# Side-chain swaps in an antibody against prefoldin subunit 6

The target is prefoldin subunit 6 from an unclassified Amoebophrya: MVASSGNARGGGPVSQPSPEVTALATEFRELQKQLQTNYDSRMKLLTQQEENQTVAKEFAILEQDGVVYKLIGPVLVRQNLEDAKGNVDKRLNYIKEELDRADKVIVELEKDLEGKKVKLTDLMSAGGAAAPATQPAK

The starting antibody Fv, numbered sequentially along each chain, is: VH: QVQLVQSGAEVKKPGSSVKVSCKASGYTFRYFHVNWVRQAPGQGLEWMGRIIPSIDDTDYNGKFKGRVTITADKSTSTAYMELSSLRSEDTAVYYCARQHPPESGFDYWGQGTLVTVSS VL: DIVMTQTPLSLPVTPGEPASISCRSSKSLQDSDGDTNLYWYLQKPGQSPQLLIYQVSNRASGVPDRFSGSGSGTDFTLKISRVEAEDVGVYYCAQSLGTTYTFGGGTKVEIK

Predicted structure:
Amino acid sequence: MVASSGNARGGGPVSQPSPEVTALATEFRELQKQLQTNYDSRMKLLTQQEENQTVAKEFAILEQDGVVYKLIGPVLVRQNLEDAKGNVDKRLNYIKEELDRADKVIVELEKDLEGKKVKLTDLMSAGGAAAPATQPAK
Amino acid sequence: QVQLVQSGAEVKKPGSSVKVSCKASGYTFRYFHVNWVRQAPGQGLEWMGRIIPSIDDTDYNGKFKGRVTITADKSTSTAYMELSSLRSEDTAVYYCARQHPPESGFDYWGQGTLVTVSS
Amino acid sequence: DIVMTQTPLSLPVTPGEPASISCRSSKSLQDSDGDTNLYWYLQKPGQSPQLLIYQVSNRASGVPDRFSGSGSGTDFTLKISRVEAEDVGVYYCAQSLGTTYTFGGGTKVEIK
């Protein structure tokens, strides 16, 4: 909500935001909260992606090392390494899918927020008040 | 004030389909996940799948892949779960549940819908 | 897929006494940034499940502080510091690592 929608002065009818403006401002703030939540989730996923990509590179180096580890039961070591590589690959695929989903949701949120911002600005311009502030511009 | 209200109990024959509705109120429906979980009599909870209504993205438990369809109608804030080719083992209470952010778990649940499959 | 194993299956308790429920996963639930998507739910008799704990140890809104969660890796615990009559029901742990949400088999808590 904006300060320009508060009490205007004395003497005449009190200027206050319409129910439509109040409802729209509430929806806008709820969507801002949702957008922030989605950005936070996306940032966590990016961190997970970088860490798992690093692990995947380490496993690739181990395979290309010309010195095969002379361990008792080298077949067992290969099985364990292949399981670990498989788990990392599955995690990377999952993370990629979740990042794609997060990006799509963020796009929808940004479109919705922009539409409501334009509506709110238009309604408040009819009153001569300042536009809602504080949002990531544009 | 958040509510998820599900459709009423159903009795179905093997081989048929059932479609359970879940009407949401008190929050911005399209930006929360809707999950479906079932519970056979005397048994535990089993996740079936979920939908992200804002992007119509679905994910299903592989056990049910091919028999479960989850949809959402953003204009009515209603999610649907349809289970086809019903078997007696599908007799259960079916729940819808809200989730977001993904790490928060299922914070609000519908009252449950008993689906009974019998010949 | 990840199997979640709860013990005990049944837990009779005396009001006012502590209770502890164990949940073990078949694979580590540790997230790369330290987050662990491990949840606890309570289903009271005749009711829908309700969320108690998310991310191992965070209480959901409205959950009394007598409930606490702990654990890491594959071993997790829900504790009730002083059991009350309203705490009876079936407790489920759950995880959401990967694409599948998996529940434990449940622990029935009863007043004796």

All structures and outcomes here are computed rather than measured, so real binding may differ.

## 1. Heavy-chain Y31T / light-chain S32D

This pair is predicted to diminish binding sharply. In the starting design, heavy-chain Y31 in CDR-H1 rests against target L31, E108, L109 and D112, hydrogen-bonding to D112 and the E108 backbone. Light-chain S32 only grazes the area around target E51. The candidate cannot be placed reliably, so losing the ring and adding a repulsive charge both remain possible causes.

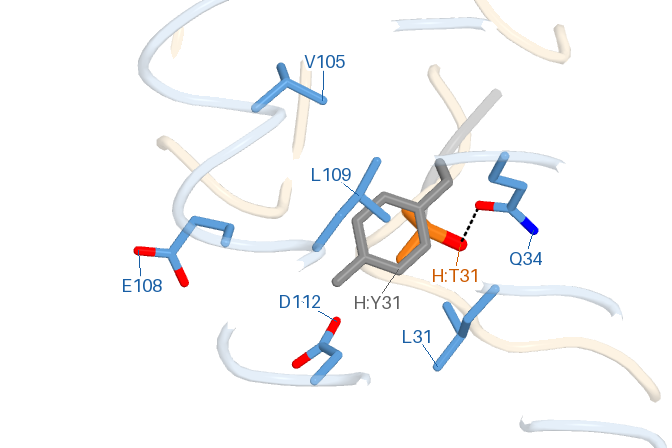
Heavy-chain Y31T near target L31, E108, L109 and D112, with the old side chain gray, the new one orange and target residues blue. Throughout, dashed lines are the polar contacts of just the one model drawn; the discussion ignores those that don't recur across predictions.

## 2. Heavy-chain I55V / light-chain S32T

Predicted binding is much weaker. Heavy-chain I55 in CDR-H2 lies against target R101, K104 and V105, whereas the shorter valine reaches only the last two. Light-chain T32 meets target E51, and heavy-chain D59 gains a salt bridge to target R101. Reduced packing may outweigh these gains, but neither swap is isolated.

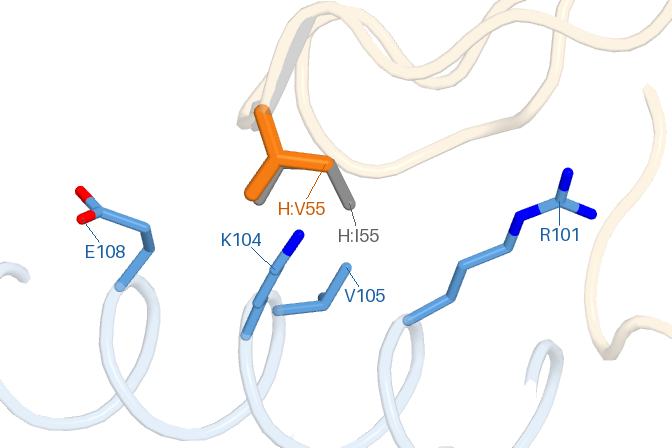
Heavy-chain I55V beside target R101, K104 and V105.

## 3. Heavy-chain T28Y / light-chain K27Q

These swaps are predicted to destabilize the complex greatly. Heavy-chain T28 in CDR-H1 only brushes target Q34, and light-chain K27 in CDR-L1 has no consistent partner. The candidate has no dependable modelled arrangement, and those sparse contacts do not explain why.

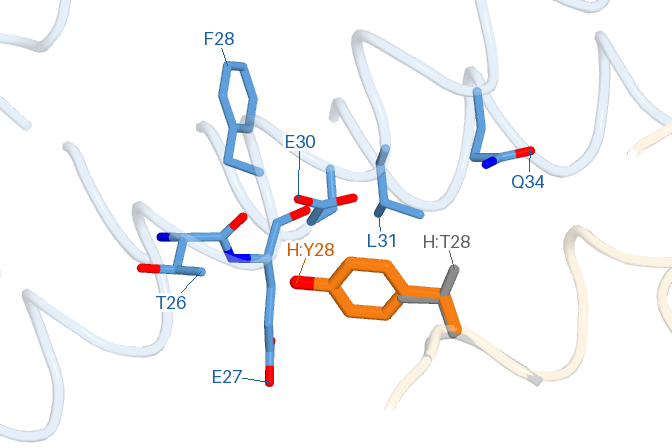
Heavy-chain T28Y, overlaid on the incumbent's pose, near target E30, L31 and Q34.

## 4. Heavy-chain D57A / light-chain S32H

Predicted affinity is about unchanged. Alanine removes the salt bridge from heavy-chain D57 in CDR-H2 to target R101, but heavy-chain D59 forms one instead. Light-chain H32 turns a glancing contact with target N52 into packing and a hydrogen bond. Gains and losses may cancel, and neither swap is kept.

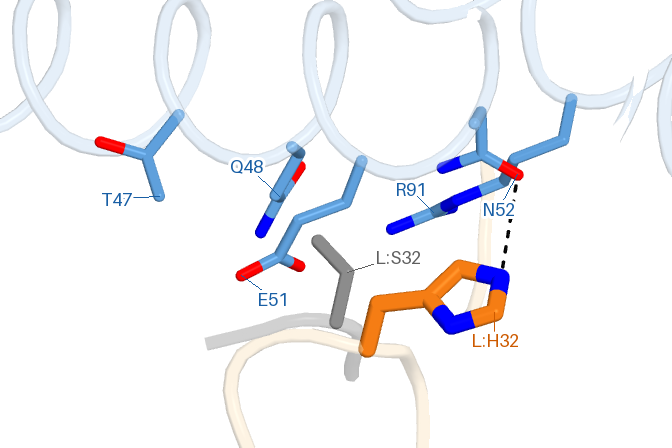
Light-chain S32H near target Q48, E51 and N52.

## 5. Heavy-chain I55Y

The predicted effect is strongly negative. Isoleucine's fit against target R101, K104 and V105 gives way to an uncertain binding position. This helical surface probably suits a compact, branched side chain better than a large aromatic ring.

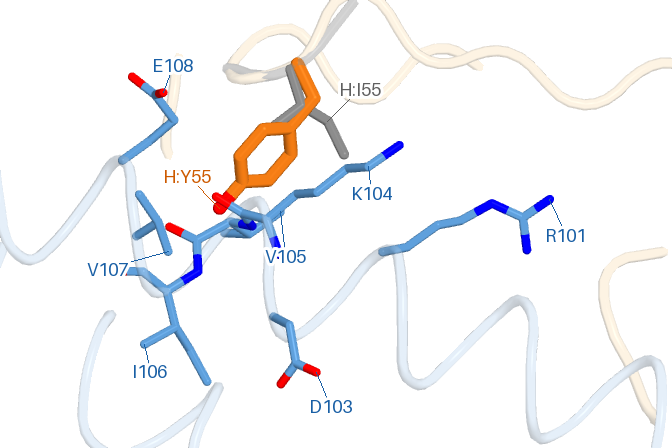
Heavy-chain I55Y, overlaid on the incumbent's pose, beside target R101, K104 and V105.

## 6. Heavy-chain D57Y

Predicted affinity decreases steeply. Tyrosine removes the charge that pairs with target R101, and no reliable complex emerges. Since alanine is tolerated here in candidate 4, albeit with a second swap, added bulk may matter more than lost charge.

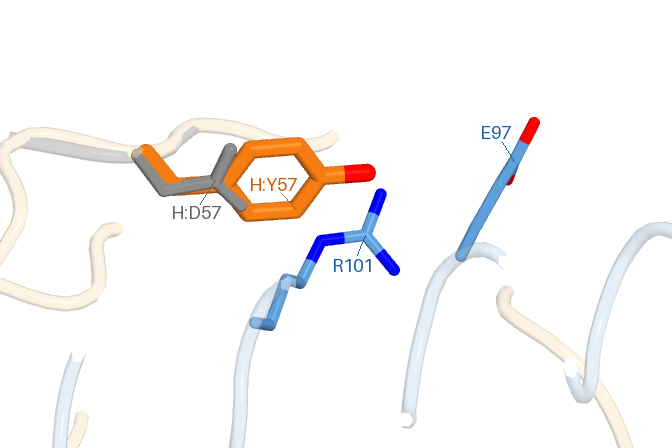
Heavy-chain D57Y, overlaid on the incumbent's pose, near target E97 and R101.

## 7. Light-chain D31P/D33V

The predicted effect is neutral. In CDR-L1, proline gives up D31's hydrogen bond to target Q48 and salt bridge to R91. Valine replaces the marginal contacts of D33 with packing against target T47, Q48 and E51, plus a backbone hydrogen bond to Q48. Heavy-chain E103 loses its salt bridge to target K44. The trade appears even, and the starting design stays.

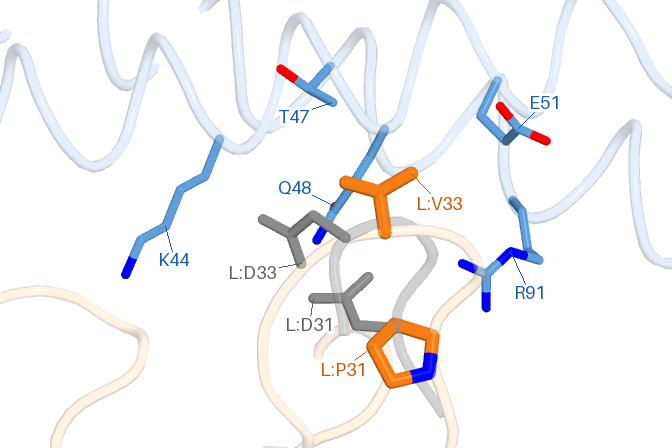
Light-chain D31P/D33V near target T47, Q48, E51 and R91.

## 8. Light-chain G34E

Predicted binding is stronger, and this candidate becomes the incumbent. Neither residue at this CDR-L1 position consistently touches the target. Elsewhere, heavy-chain E103 gains a hydrogen bond to target S41, light-chain D35 loses its salt bridge to target K44, and light-chain D33 approaches the similarly charged target E51. These mixed changes offer no clear explanation, though replacing a flexible glycine may restrain the loop.

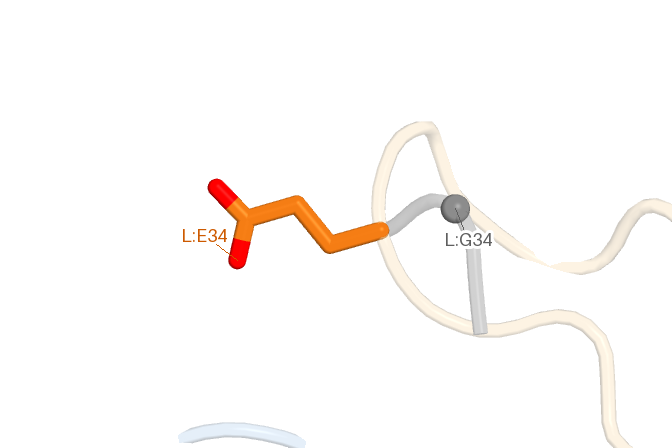
Light-chain G34E, with no target residue close enough to draw.

## 9. Light-chain L97E

Predicted binding stays level with the new incumbent. L97 in CDR-L3 leans on target R91, whereas glutamate finds no lasting partner despite its complementary charge. Light-chain D31 also releases target Q48 and R91, while heavy-chain H100 gains a possibly compensating hydrogen bond to target N38. The swap is dropped.

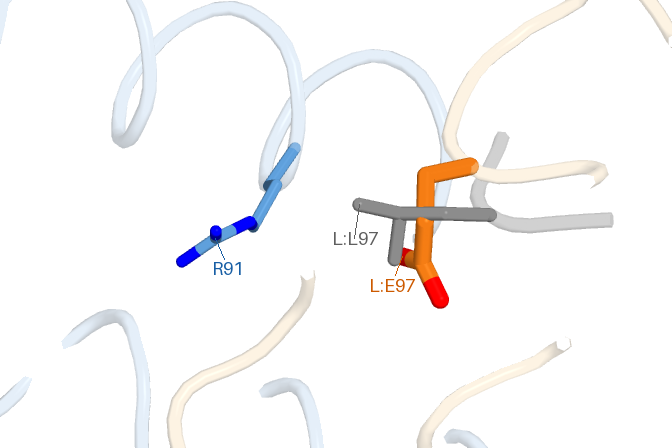
Light-chain L97E near target R91.

## 10. Heavy-chain Y31F/P101L

Predicted affinity holds steady, and the incumbent remains. Phenylalanine loses tyrosine's hydrogen bonds but still covers target L31, E108 and L109. In CDR-H3, leucine extends proline's contact with target T37 to N38 and S41. The ring at heavy-chain 31 may matter more than its hydroxyl, although leucine could be masking a loss.

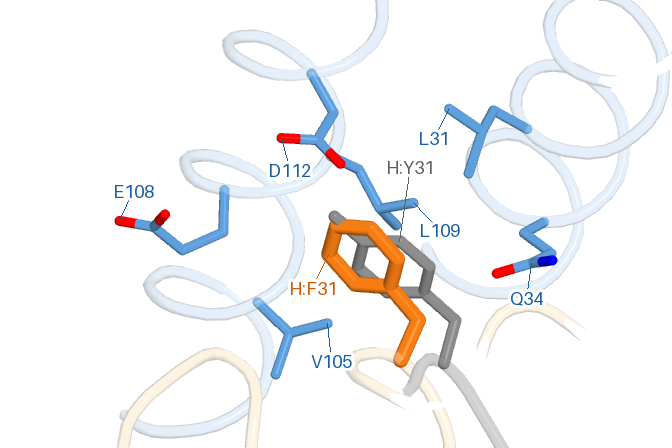
Heavy-chain Y31F among target L31, E108, L109 and D112.

## 11. Light-chain G98L

This swap is predicted to leave binding much the same. Glycine in CDR-L3 skims target R91 and Y94, while leucine settles against R91. Light-chain D33 adds a backbone hydrogen bond to target E51. These additions seem insufficient, and the candidate is set aside.

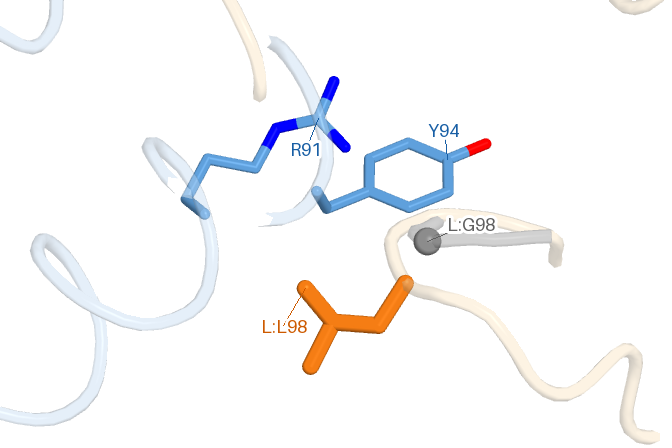
Light-chain G98L beside target R91 and Y94.

## 12. Heavy-chain Y31F/F32N

Predicted binding is far weaker. F31 preserves the packing around target L31 and L109, but asparagine largely loses F32's contact with target Q34. Light-chain D31 also disengages from target Q48 and R91. Because candidate 10 tolerates Y31F, losing the F32 ring is the likelier cause, though it is not tested alone.

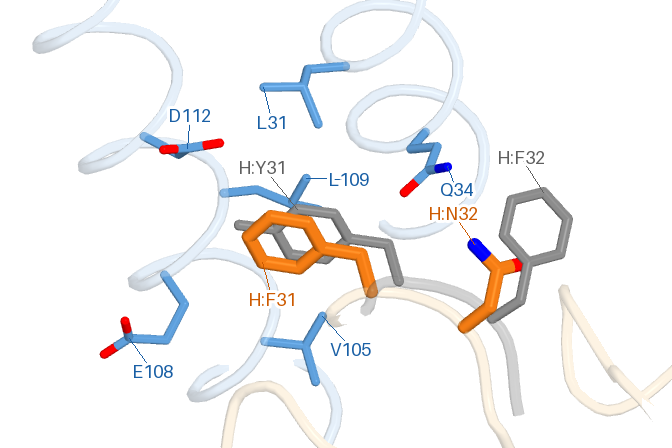
Heavy-chain Y31F/F32N near target L31, Q34 and L109.

## 13. Heavy-chain D57A / light-chain D31E

The pair is predicted to destabilize the complex severely. In the incumbent, heavy-chain D57 pairs with target R101, and light-chain D31 engages target Q48 and R91. Removing one acid and lengthening the other may disturb both sites, but the candidate's placement is too uncertain to tell.

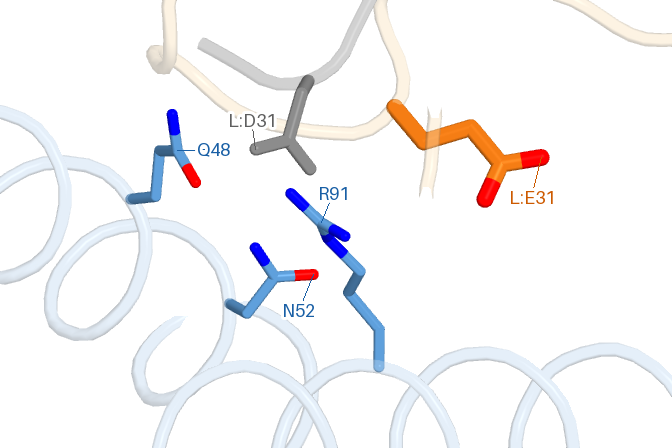
Light-chain D31E, overlaid on the incumbent's pose, near target Q48, N52 and R91.

## 14. Light-chain D31I/G98L

Predicted affinity increases, and both swaps join G34E in the incumbent. Isoleucine surrenders aspartate's salt bridge to target R91 but nestles against Q48, Y94 and I95, with a backbone hydrogen bond to N52. Where glycine made little contact, leucine spans target K90, R91 and Y94. Light-chain D35 also regains its salt bridge to target K44.

Since G98L alone is neutral, D31I appears necessary for the gain. The two may cooperate by forming a nonpolar patch around target Y94.

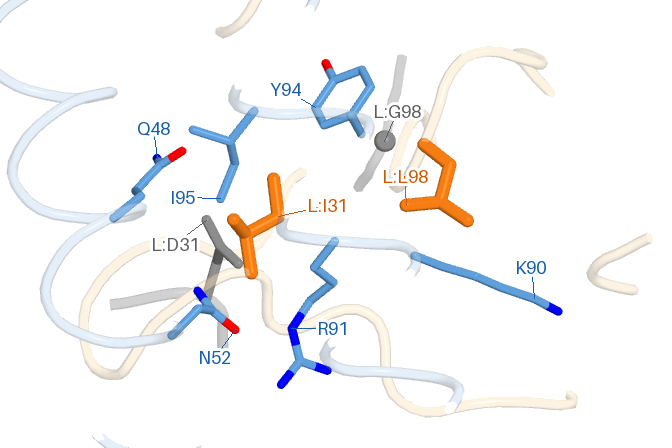
Light-chain D31I/G98L among target Q48, K90, R91, Y94 and I95.

## 15. Heavy-chain T28S

Predicted binding hardly changes, and the swap is not retained. In the incumbent, T28 hydrogen-bonds to target Q34, while serine only brushes target E30 and L31. Light-chain I31 also slips off target I95, suggesting that neither lost contact is essential.

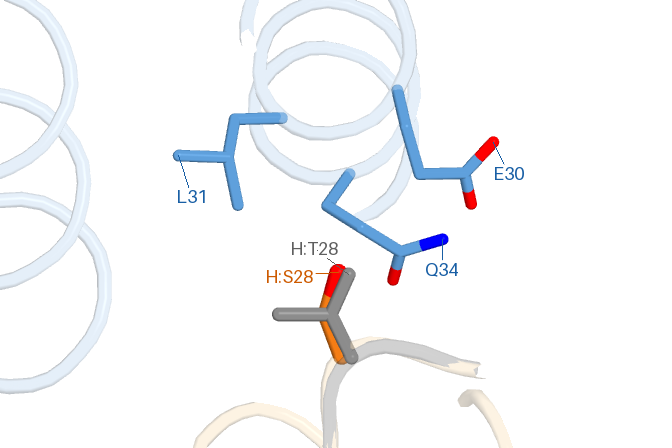
Heavy-chain T28S near target E30, L31 and Q34.

## 16. Heavy-chain H100P

The predicted effect is negligible, so the incumbent stands. Proline in CDR-H3 loses histidine's packing against target T37 and hydrogen bond to N38, and light-chain I31 leaves target I95. New contact between heavy-chain Y31 and target V105 may offset these losses.

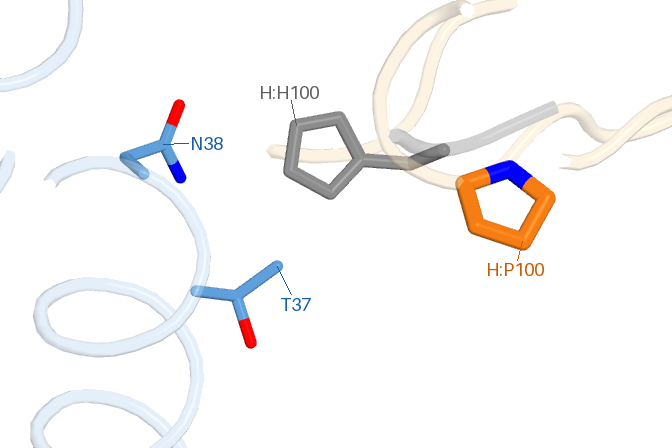
Heavy-chain H100P beside target T37 and N38.

## The resulting design

Candidate 14, carrying light-chain D31I/G34E/G98L, is the best overall, with far stronger predicted binding than the start: VH: QVQLVQSGAEVKKPGSSVKVSCKASGYTFRYFHVNWVRQAPGQGLEWMGRIIPSIDDTDYNGKFKGRVTITADKSTSTAYMELSSLRSEDTAVYYCARQHPPESGFDYWGQGTLVTVSS VL: DIVMTQTPLSLPVTPGEPASISCRSSKSLQISDEDTNLYWYLQKPGQSPQLLIYQVSNRASGVPDRFSGSGSGTDFTLKISRVEAEDVGVYYCAQSLLTTYTFGGGTKVEIK

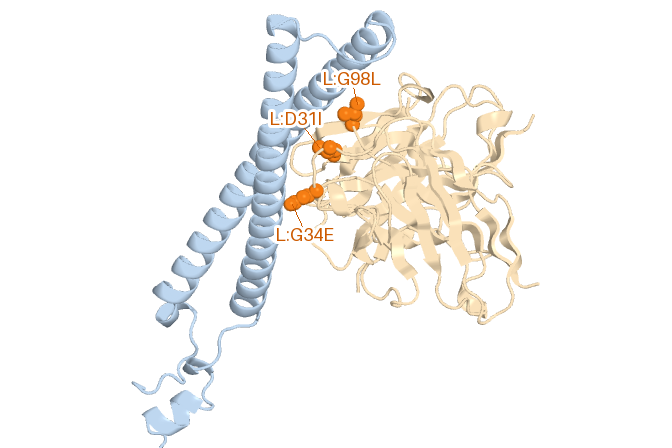
The final complex, with the target pale blue, the antibody pale orange and light-chain D31I/G34E/G98L as orange spheres.

## What this target wants from a binder

On the heavy chain, the predictions favor an aromatic ring at 31 against target L31, E108 and L109, and probably phenylalanine at 32 beside target Q34. They also favor isoleucine at 55 against target R101, K104 and V105, and a small residue at 57, where aspartate can pair with target R101.

On the light chain, they favor isoleucine at 31 together with leucine at 98, covering target Y94 and its neighbors, while D35 pairs with target K44. Glutamate is preferred to glycine at 34, apparently for indirect reasons.

The predictions argue most directly against tyrosine at heavy-chain 55 or 57. Paired swaps also caution against removing the rings at heavy-chain 31 or 32, or shortening I55. Individual polar contacts often appear exchangeable, and an added contact does not by itself ensure stronger predicted binding.